# Design review: a nanobody against small ribosomal subunit protein bS6 from candidate phyla bacteria

Target, small ribosomal subunit protein bS6: MSYELMLILKPLLPEDLKSKVLKKIENHLKNSKGKIDSQDVWGKRHLAYPIKKHDEGYYVVYQISIPSESATGFQHELKLMGDVLRYVLIRDENNKGINVGEHKQEKSRRL

Starting nanobody, numbered (like the target) sequentially along the chain shown: EVKLVESGGGLVQPGGSLRLSCAASGSISSFTSIGWYRQTPGKQRDLVADIYGEGMLSYGDSVKGRFTISRDNTKNTVYLQMNSLKPEDTAVYYCYGRKGLRNKYWGQGTQVTVSS

Predicted complex (target, then binder):
């Protein structure tokens, strides 16, 4: 199943910590039997309203493939990562993006 | 197929305001991303403002605090309110949308000129 994963990380992470965070996310994906199809670094953007008191976020967008039954566990791992301010997971369904999960004030209910 | 049509561009004095509209021929609530980019001659298109997913807003560095993006799903229209305009905001403004993961749409562009 193909998805778009948008990540918003804390904006002022040093490069080595940022790489470590992204590597950890990629490892969680592999452990969920997924793979990365592409990565697009959008970089720092200003947020219209703060997320966890940050006015900016560092955006990274992945196109990923993951078994649908594994998506809940993967999202659970993302929710535990403190340097991830927000994520949005959107499933491709006949060229329509369907939001299947995001990091708000929700527990692991996505799937 | 979705078509995006910009309107509202024009000539305005520095410090002035302008509101751009982007009318879509189909529902915009299903867009993964919809927003505005701008381009000056000889340069690449730069992000101005974006609405992602269910309504996450973001802005380029040079326009934050002066520009506001919004949408009206019942009118299938996206707006860009531009305040405190500066000469460096002079550009062609493009409406951009992405429906699903890979279907990308660009409008024809509308010229904004900030000059005394």
């Amino acid at each position: 199943m193909s998805y778009e994963l948008m990540l918003i990380l804390k904006p002022l992470l040093p490069e080595d910590l940022k790489s470590k965070v992204l590597k950890k996310i990629e490892n969680h994906l592999k452990n969920s039997k997924g793979k990365i199809d592409s990565q697009d670094v959008w970089g720092k953007r200003h947020l219209a309203y703060p997320i966890k008191k940050h006015d900016e976020g560092y955006y990274v967008v992945y196109q990923i493939s993951i078994p649908s039954e594994s998506a809940t566990g993967f999202q659970h791992e993302l929710k535990l990562m403190g340097d991830v301010l927000r994520y949005v997971l959107i499933r491709d369904e006949n060229n329509k993006g369907i939001n299947v999960g995001e990091h708000k004030q929700e527990k692991s209910r996505r799937l | 197929e979705v078509k995006l049509v910009e309107s509202g561009g024009g000539l305005v004095q520095p410090g002035g305001s302008l509101r751009l509209s982007c009318a879509a021929s189909g529902s915009i609530s299903s867009f993964t991303s919809i927003g505005w980019y701008r381009q000056t001659p000889g340069k690449q298109r730069d992000l101005v403002a974006d609405i992602y997913g269910e309504g996450m807003l973001s802005y380029g560095d040079s326009v934050k605090g002066r520009f506001t993006i919004s949408r009206d799903n019942t009118k299938n229209t996206v707006y860009l309110q531009m305040n405190s305009l500066k000469p460096e905001d002079t550009a062609v403004y493009y409406c951009y949308g992405r429906k699903g993961l890979r279907n990308k749409y660009w409008g024809q562009g509308t010229q904004v000129t900030v000059s005394s």

Every structure and every effect on binding described here was computed, the effects from a score of the modelled interface, and none was measured in an experiment.

1. The first design combined two mutations in CDR2, Tyr52→Leu and Glu54→Gly. It is expected to be a much weaker binder, so the starting nanobody remained the parent. In the parent, Tyr52 hydrogen-bonded to target Glu4 and lay against target Glu4, Met6, Trp42, Val88 and Ile90, while Glu54 touched target Asn99. The model gave no reliable placement for either new residue. Leucine has neither an aromatic ring nor a polar group, which may have mattered, but the pair cannot show which mutation did the harm.

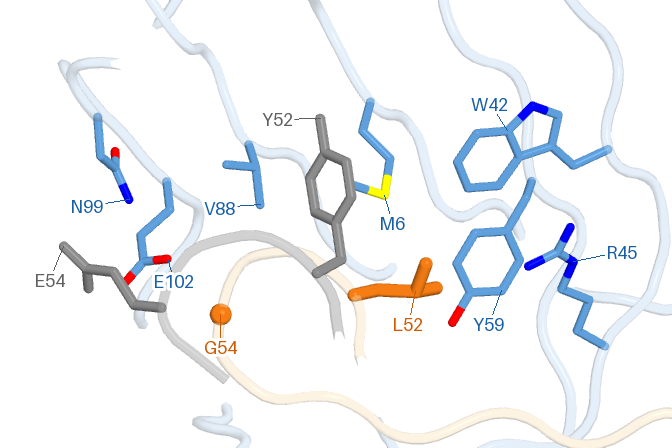
Close-up of Tyr52→Leu and Glu54→Gly, with the old side chains in gray, the new ones in orange, and target residues including Met6, Trp42, Val88 and Asn99 in blue. Here and below, any dashes link polar atoms that lie close in one sampled model; the text follows the consensus of the predictions, so the two can differ.

2. Ser58→Gly changed another CDR2 position. The mutation is predicted to impair binding, and the parent was kept. Ser58 had hydrogen-bonded to target Arg45 and rested against it. Glycine has no side chain with which to do either, which probably explains the loss, although the new residue's position was itself uncertain in the model.

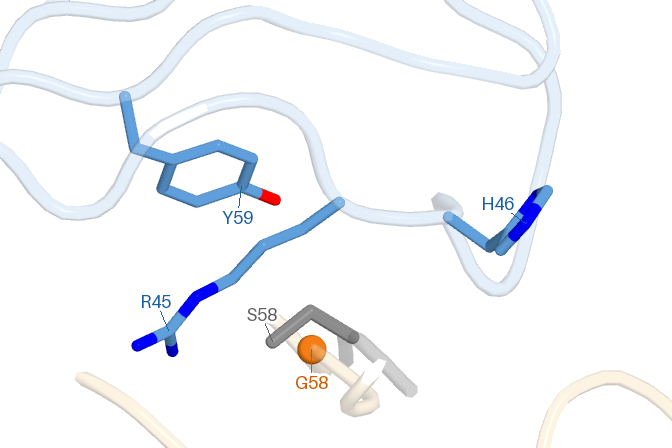
Close-up of Ser58→Gly, with target Arg45, His46 and Tyr59.

3. Thr32→Val, in CDR1, replaced a small polar side chain with a nonpolar one of similar size. Predicted binding was essentially unchanged, and the mutation was not carried forward. Thr32 had only grazed target Glu4, Ile90 and Gly97. Val32 settled against Ile90, and binder Leu101 also picked up target Ser2. The modest nonpolar contact gained at Ile90 was perhaps too small to matter.

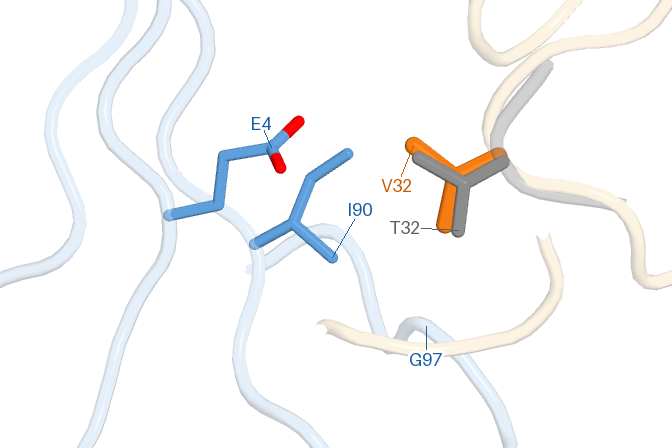
Close-up of Thr32→Val, with target Glu4, Ile90 and Gly97.

4. Two neighbouring CDR3 mutations were made together, Gly100→Phe and Leu101→Gly. This design is expected to be a stronger binder than the parent, and it became the new parent. Before, Gly100 shared a backbone-to-backbone hydrogen bond with target Asn95, and Leu101 lay against target Tyr3, Glu4 and Asp92. Afterwards, Phe100 covered target Glu4, Ile90, Arg91 and Asp92, while Gly101 made only slight contact with Glu4 and Gln63. The large aromatic side chain may have more than replaced the surface lost at 101, but the two mutations were never separated.

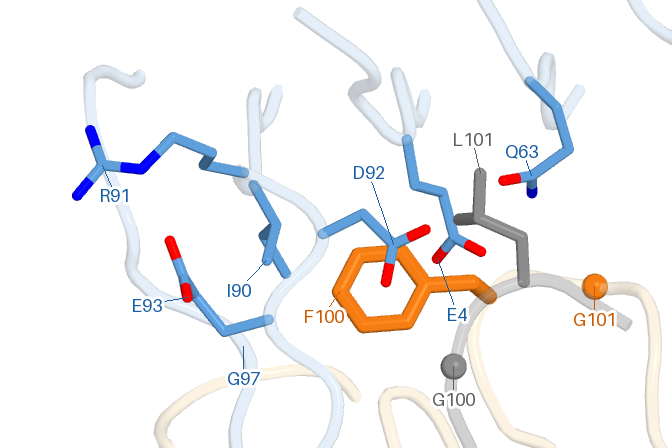
Close-up of Gly100→Phe and Leu101→Gly, the old binder laid onto the new pose, with target residues including Glu4, Ile90, Arg91 and Asp92.

5. Ser33→Pro returned to CDR1. It is predicted to impair binding severely, so the parent stayed in place. Ser33 had lightly touched target Trp42, whereas Pro33 pressed against it. Elsewhere, binder Leu57 lost its backbone-to-backbone hydrogen bond with target Ala48, and binder Arg98 lost its contact with Trp42. The bulkier, nonpolar residue may have cost more in its surroundings than it gained at Trp42.

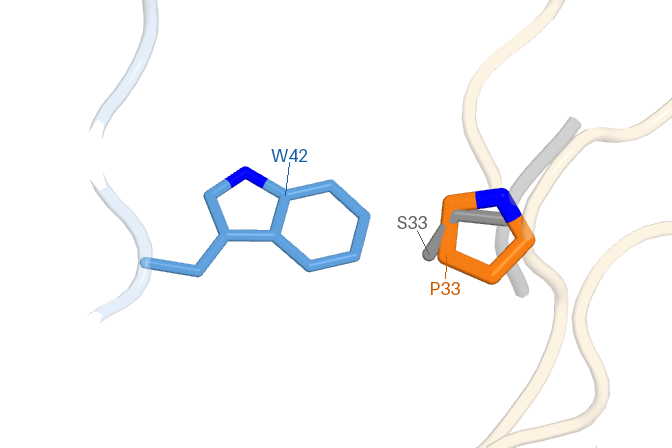
Close-up of Ser33→Pro, with target Trp42.

6. Arg98→Pro, in CDR3, took away a long, positively charged side chain. Predicted binding hardly moved, and the parent was retained. Arg98 had formed a salt bridge with target Glu4 and touched target Trp42; Pro98 had no lasting contact with the target. In exchange, binder Phe100 gained target Asn95 and Lys96, and binder Arg102 formed a salt bridge with target Asp92. That new charge pairing may have offset the one that was lost.

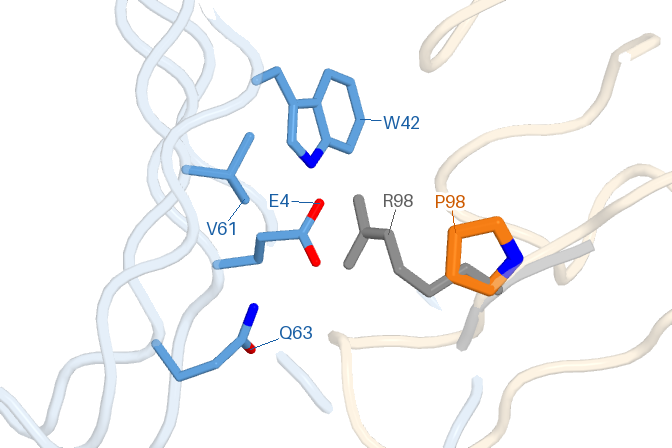
Close-up of Arg98→Pro, with target Glu4, Trp42, Val61 and Gln63.

7. Tyr52→Leu was now made alone, on the parent carrying Phe100 and Gly101. The design is expected to be a much weaker binder and was set aside. The parent's Tyr52 still hydrogen-bonded to target Glu4 and lay across Glu4, Met6, Trp42, Val88 and Ile90, but the model could not place Leu52 with confidence. This mutation was damaging without any change at 54, which suggests that a nonpolar side chain alone could not stand in for the polar, aromatic tyrosine.

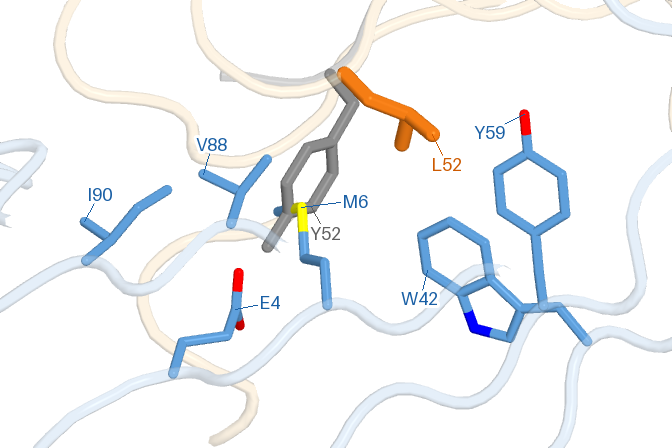
Close-up of Tyr52→Leu, with target residues including Glu4, Met6, Trp42 and Ile90.

8. Tyr52→Asn tried a smaller polar side chain at the same CDR2 site. Again binding is predicted to be severely impaired, and the parent did not change. The contacts at stake were the same: the hydrogen bond to target Glu4 and the broad surface shared with target Met6, Trp42, Val88 and Ile90. Asn52 had no dependable placement. Asparagine is polar but lacks a ring, so polarity without aromatic surface also seems insufficient here.

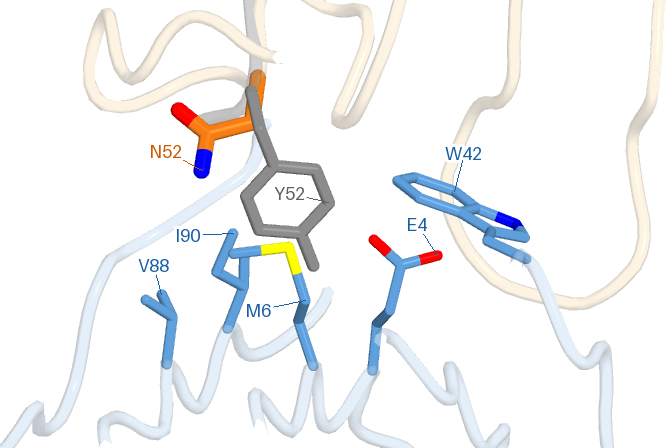
Close-up of Tyr52→Asn, with target Glu4, Met6, Trp42, Val88 and Ile90.

9. Ser58→Trp put the largest natural side chain at a CDR2 position held by a small one. The result is expected to be a much weaker binder, and the parent was kept. Trp58 did find partners, lying against target Met6, Trp42 and Tyr59 and hydrogen-bonding to Tyr59. But Ser58's hydrogen bond to target Arg45 disappeared, as did the hydrogen bond from binder Tyr37 and the salt bridge from binder Asp50 to that same arginine. Binder Tyr52 also lost Trp42. The bulk of tryptophan probably displaced a well-matched polar cluster.

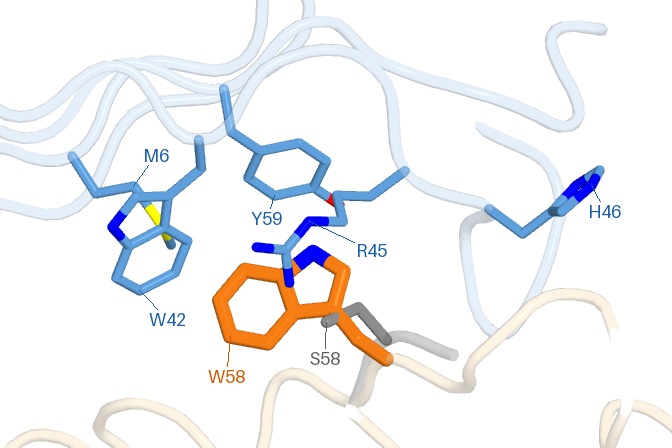
Close-up of Ser58→Trp, with target residues including Met6, Trp42, Arg45 and Tyr59.

10. Ser58→Tyr offered a large side chain that keeps a hydroxyl group. It too is predicted to impair binding severely, and it was not adopted. Ser58 had contacted and hydrogen-bonded to target Arg45; where Tyr58 would sit could not be modelled reliably. Since the hydroxyl was retained, size is the likelier problem.

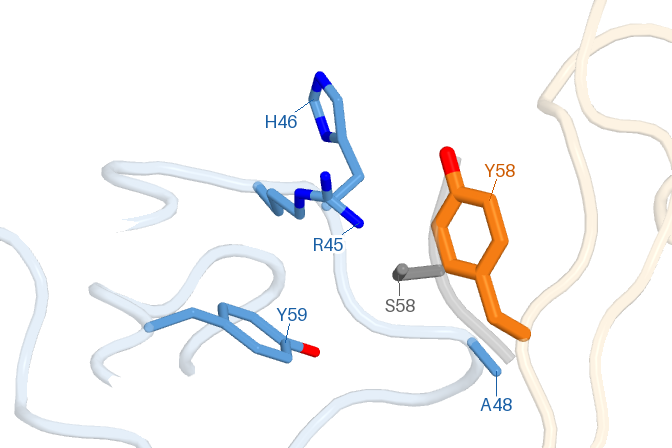
Close-up of Ser58→Tyr, with target Arg45, His46, Ala48 and Tyr59.

11. Arg102→Phe exchanged a charged CDR3 side chain for an aromatic one. The design is expected to bind about as well as its parent, which was kept. Arg102 had only brushed target Asp37 and Gln63. Phe102 reached target Asp40, Val61, Tyr62 and Gln63, and binder Tyr59 gained target Ala48. The contacts do not explain why so much added surface brought no predicted benefit.

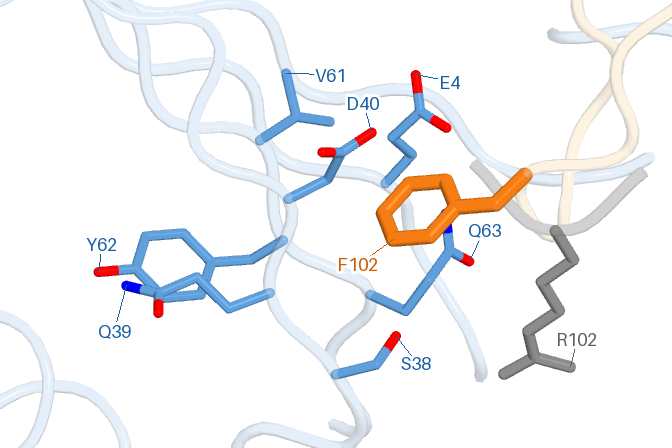
Close-up of Arg102→Phe, with target residues including Asp40, Val61, Tyr62 and Gln63.

12. Arg98→Tyr revisited the CDR3 position that had been changed to proline. This mutation is predicted to improve binding, and the design became the new parent. Arg98 had paired its charge with target Glu4 and touched target Trp42. Tyr98 exchanged the salt bridge for a hydrogen bond to Glu4 and lay against both residues, while binder Tyr59 gained target Ala48. A side chain both polar and aromatic probably suited this acid-and-tryptophan pair better than a purely charged one.

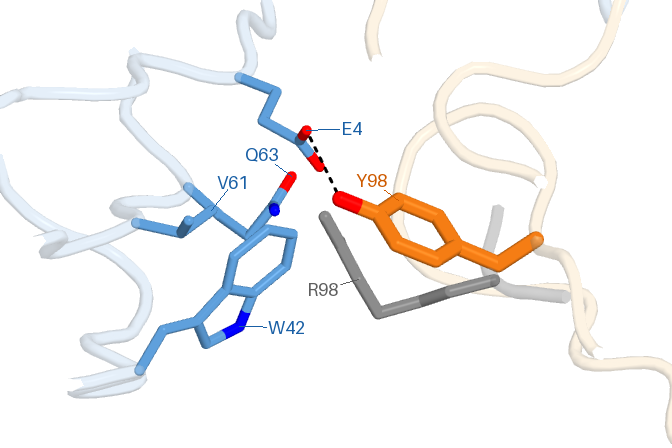
Close-up of Arg98→Tyr, with target Glu4, Trp42, Val61 and Gln63.

13. Ser58→Gly was repeated in CDR2, now on the parent with Tyr98, Phe100 and Gly101. It is expected to be a much weaker binder, a larger drop than the same mutation gave on the starting nanobody, and the parent stayed. The hydrogen bond and contact between Ser58 and target Arg45 were again at risk, and Gly58 again lacked a trustworthy position. Losing the small polar side chain remains the simplest explanation.

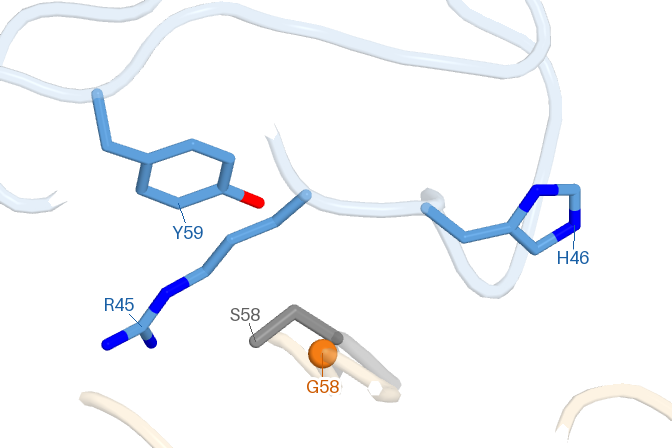
Close-up of Ser58→Gly, with target Arg45, His46 and Tyr59.

14. Glu54→Tyr replaced an acidic CDR2 side chain with a large aromatic one. Binding is predicted to be severely impaired, so the parent was retained. Glu54 had touched target Asn99. Tyr54 kept that contact and added a hydrogen bond from its side chain to the backbone of Asn99. On contacts alone this looks like a gain, so they do not account for the result.

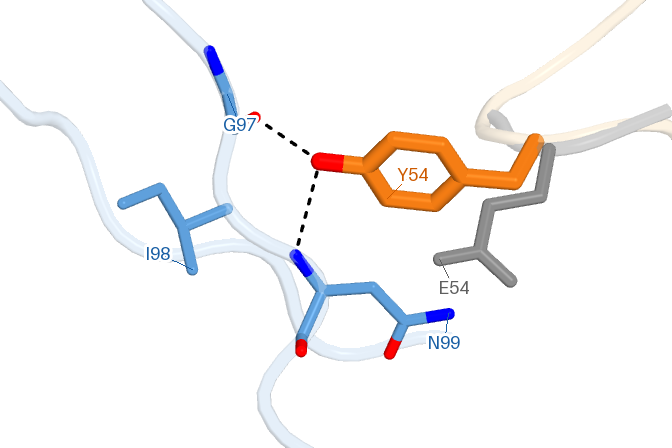
Close-up of Glu54→Tyr, with target Gly97, Ile98 and Asn99.

15. Met56→Ile exchanged one nonpolar CDR2 side chain for a shorter, branched one. The design is expected to be a stronger binder, and it took over as the parent. Met56 had lain against target Met6, Ile8, Arg86 and Val88; Ile56 kept only Arg86, and binder Glu54 lost its contact with target Asn99. With fewer contacts listed after the change than before, the model offers no clear reason for the improvement.

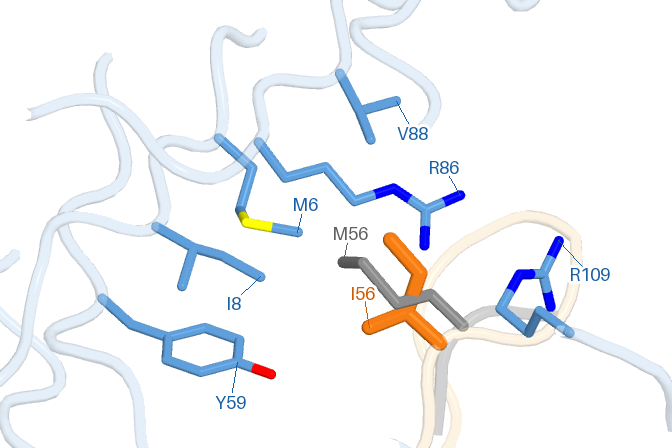
Close-up of Met56→Ile, with target residues including Met6, Ile8, Arg86 and Val88.

16. Tyr52→Leu came back together with Lys104→Tyr in CDR3. The pair is predicted to impair binding, and the parent was kept. Leu52 was placed this time, against target Met6, Ile8 and Tyr59, but without tyrosine's hydrogen bond to target Glu4 or its contact with Trp42. Tyr104, where lysine had made no lasting contact, touched Trp42 and hydrogen-bonded to it and to target Asp40. Meanwhile binder Ser58 lost its hydrogen bond to target Arg45, and binder Phe100 lost target Ser2 and Tyr3. The earlier single mutation makes Leu52 the likelier culprit; the effect of Tyr104 alone remains unknown.

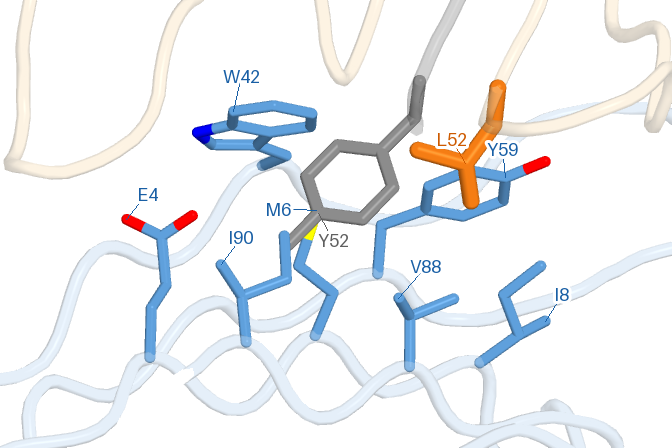
Close-up of Tyr52→Leu, with target residues including Glu4, Met6, Ile8 and Trp42.

17. Glu54→Gly and Ser58→Gly removed two CDR2 side chains at once. This design is expected to be a much weaker binder, and the parent did not change. Glu54 had sat close to target Glu102, a pairing of like charges, and Gly54 made no steady contact. Gly58 only grazed target His46, losing serine's hydrogen bond to target Arg45, and binder Tyr37 lost its own bond to that arginine. Ser58→Gly had been harmful alone, so it probably contributed; what Gly54 did cannot be separated.

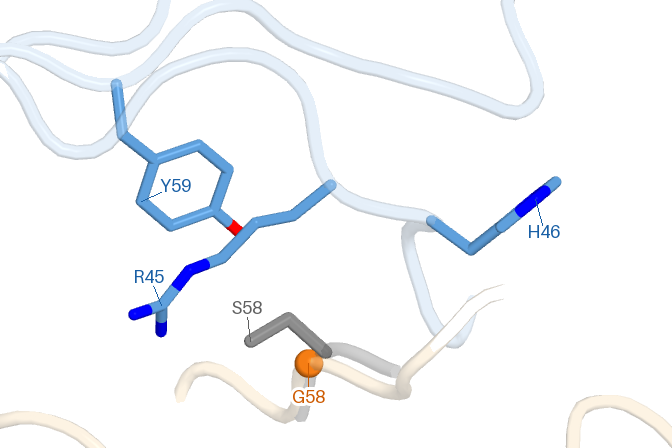
Close-up of Ser58→Gly, with target Arg45, His46 and Tyr59.

18. Ser33→Val placed a nonpolar side chain at the CDR1 position earlier changed to proline. It is predicted to impair binding severely, and the parent stayed. Ser33 had made only light contact with target Trp42, and Val33 could not be positioned with confidence. As with proline, a bulkier nonpolar residue seems poorly suited to this spot.

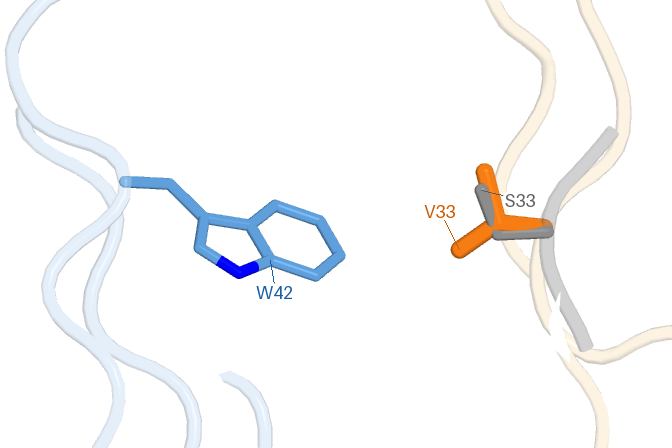
Close-up of Ser33→Val, with target Trp42.

19. Arg102→Gly and Asn103→Lys were made together near the end of CDR3. Predicted binding was much the same as the parent's, and the pair was not carried forward. Arg102 had no lasting contact and Asn103 only grazed target Asn95; Gly102 barely met target Gln63, and Lys103 met nothing steadily. Binder Tyr98 lost its hydrogen bond to target Glu4, while binder Thr32 gained one to the same residue, a swap that may have kept the balance.

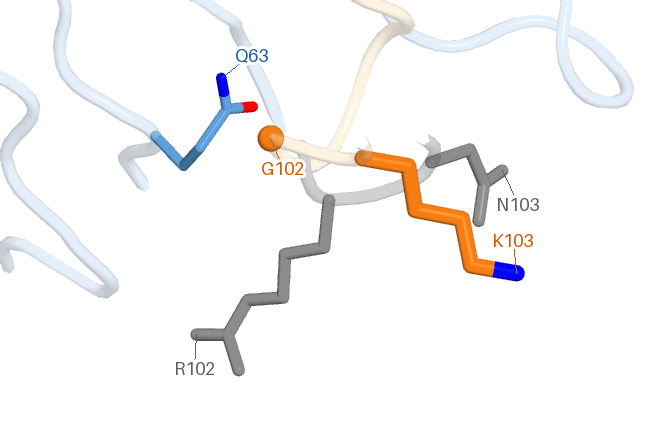
Close-up of Arg102→Gly and Asn103→Lys, the old binder laid onto the new pose, with target Gln63.

The best design overall was the one reached with Met56→Ile, which also carried Arg98→Tyr, Gly100→Phe and Leu101→Gly. It is expected to be a much stronger binder than the starting nanobody.

Best design: EVKLVESGGGLVQPGGSLRLSCAASGSISSFTSIGWYRQTPGKQRDLVADIYGEGILSYGDSVKGRFTISRDNTKNTVYLQMNSLKPEDTAVYYCYGYKFGRNKYWGQGTQVTVSS

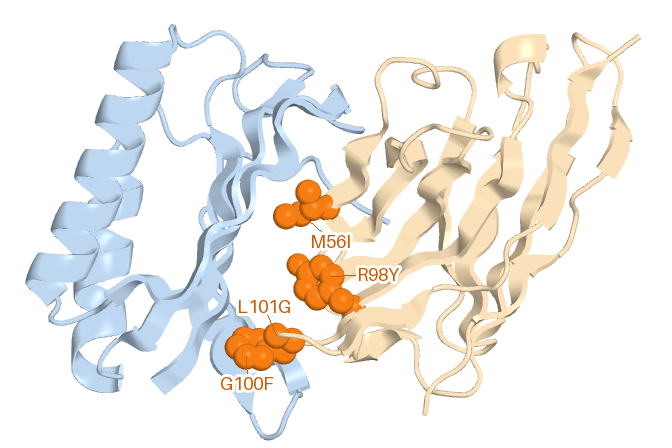
The whole final complex, with the target in pale blue, the binder in pale orange, and the side chains that differ from the start as orange spheres.

For this target, the predictions favor a binder that keeps a polar, aromatic side chain at 52, where tyrosine met target Glu4, Met6, Trp42, Val88 and Ile90; neither leucine nor asparagine replaced it. They favor a small polar residue at 58, beside target Arg45, since glycine, tyrosine and tryptophan were all worse. Asp50 and Tyr37 also bonded to that arginine and are worth preserving, though neither was mutated. At 98, tyrosine suited target Glu4 and Trp42 better than arginine or proline did. Phenylalanine at 100 with glycine at 101 was favorable as a pair, its separate contributions unknown. Isoleucine was preferred to methionine at 56, for reasons the contacts do not show.

The predictions advise against proline or valine at 33, bulk at 58 and tyrosine at 54; glycine at 54 was tested only alongside other mutations, so its own effect is open. Positions 32 and 102 look tolerant and offered no gain in the changes tried. Added contact was a poor guide by itself: several mutations that gained it were predicted to be neutral or harmful, so keeping the polar network around target Arg45 and the aromatic contacts near Trp42 deserves priority over simply covering more surface.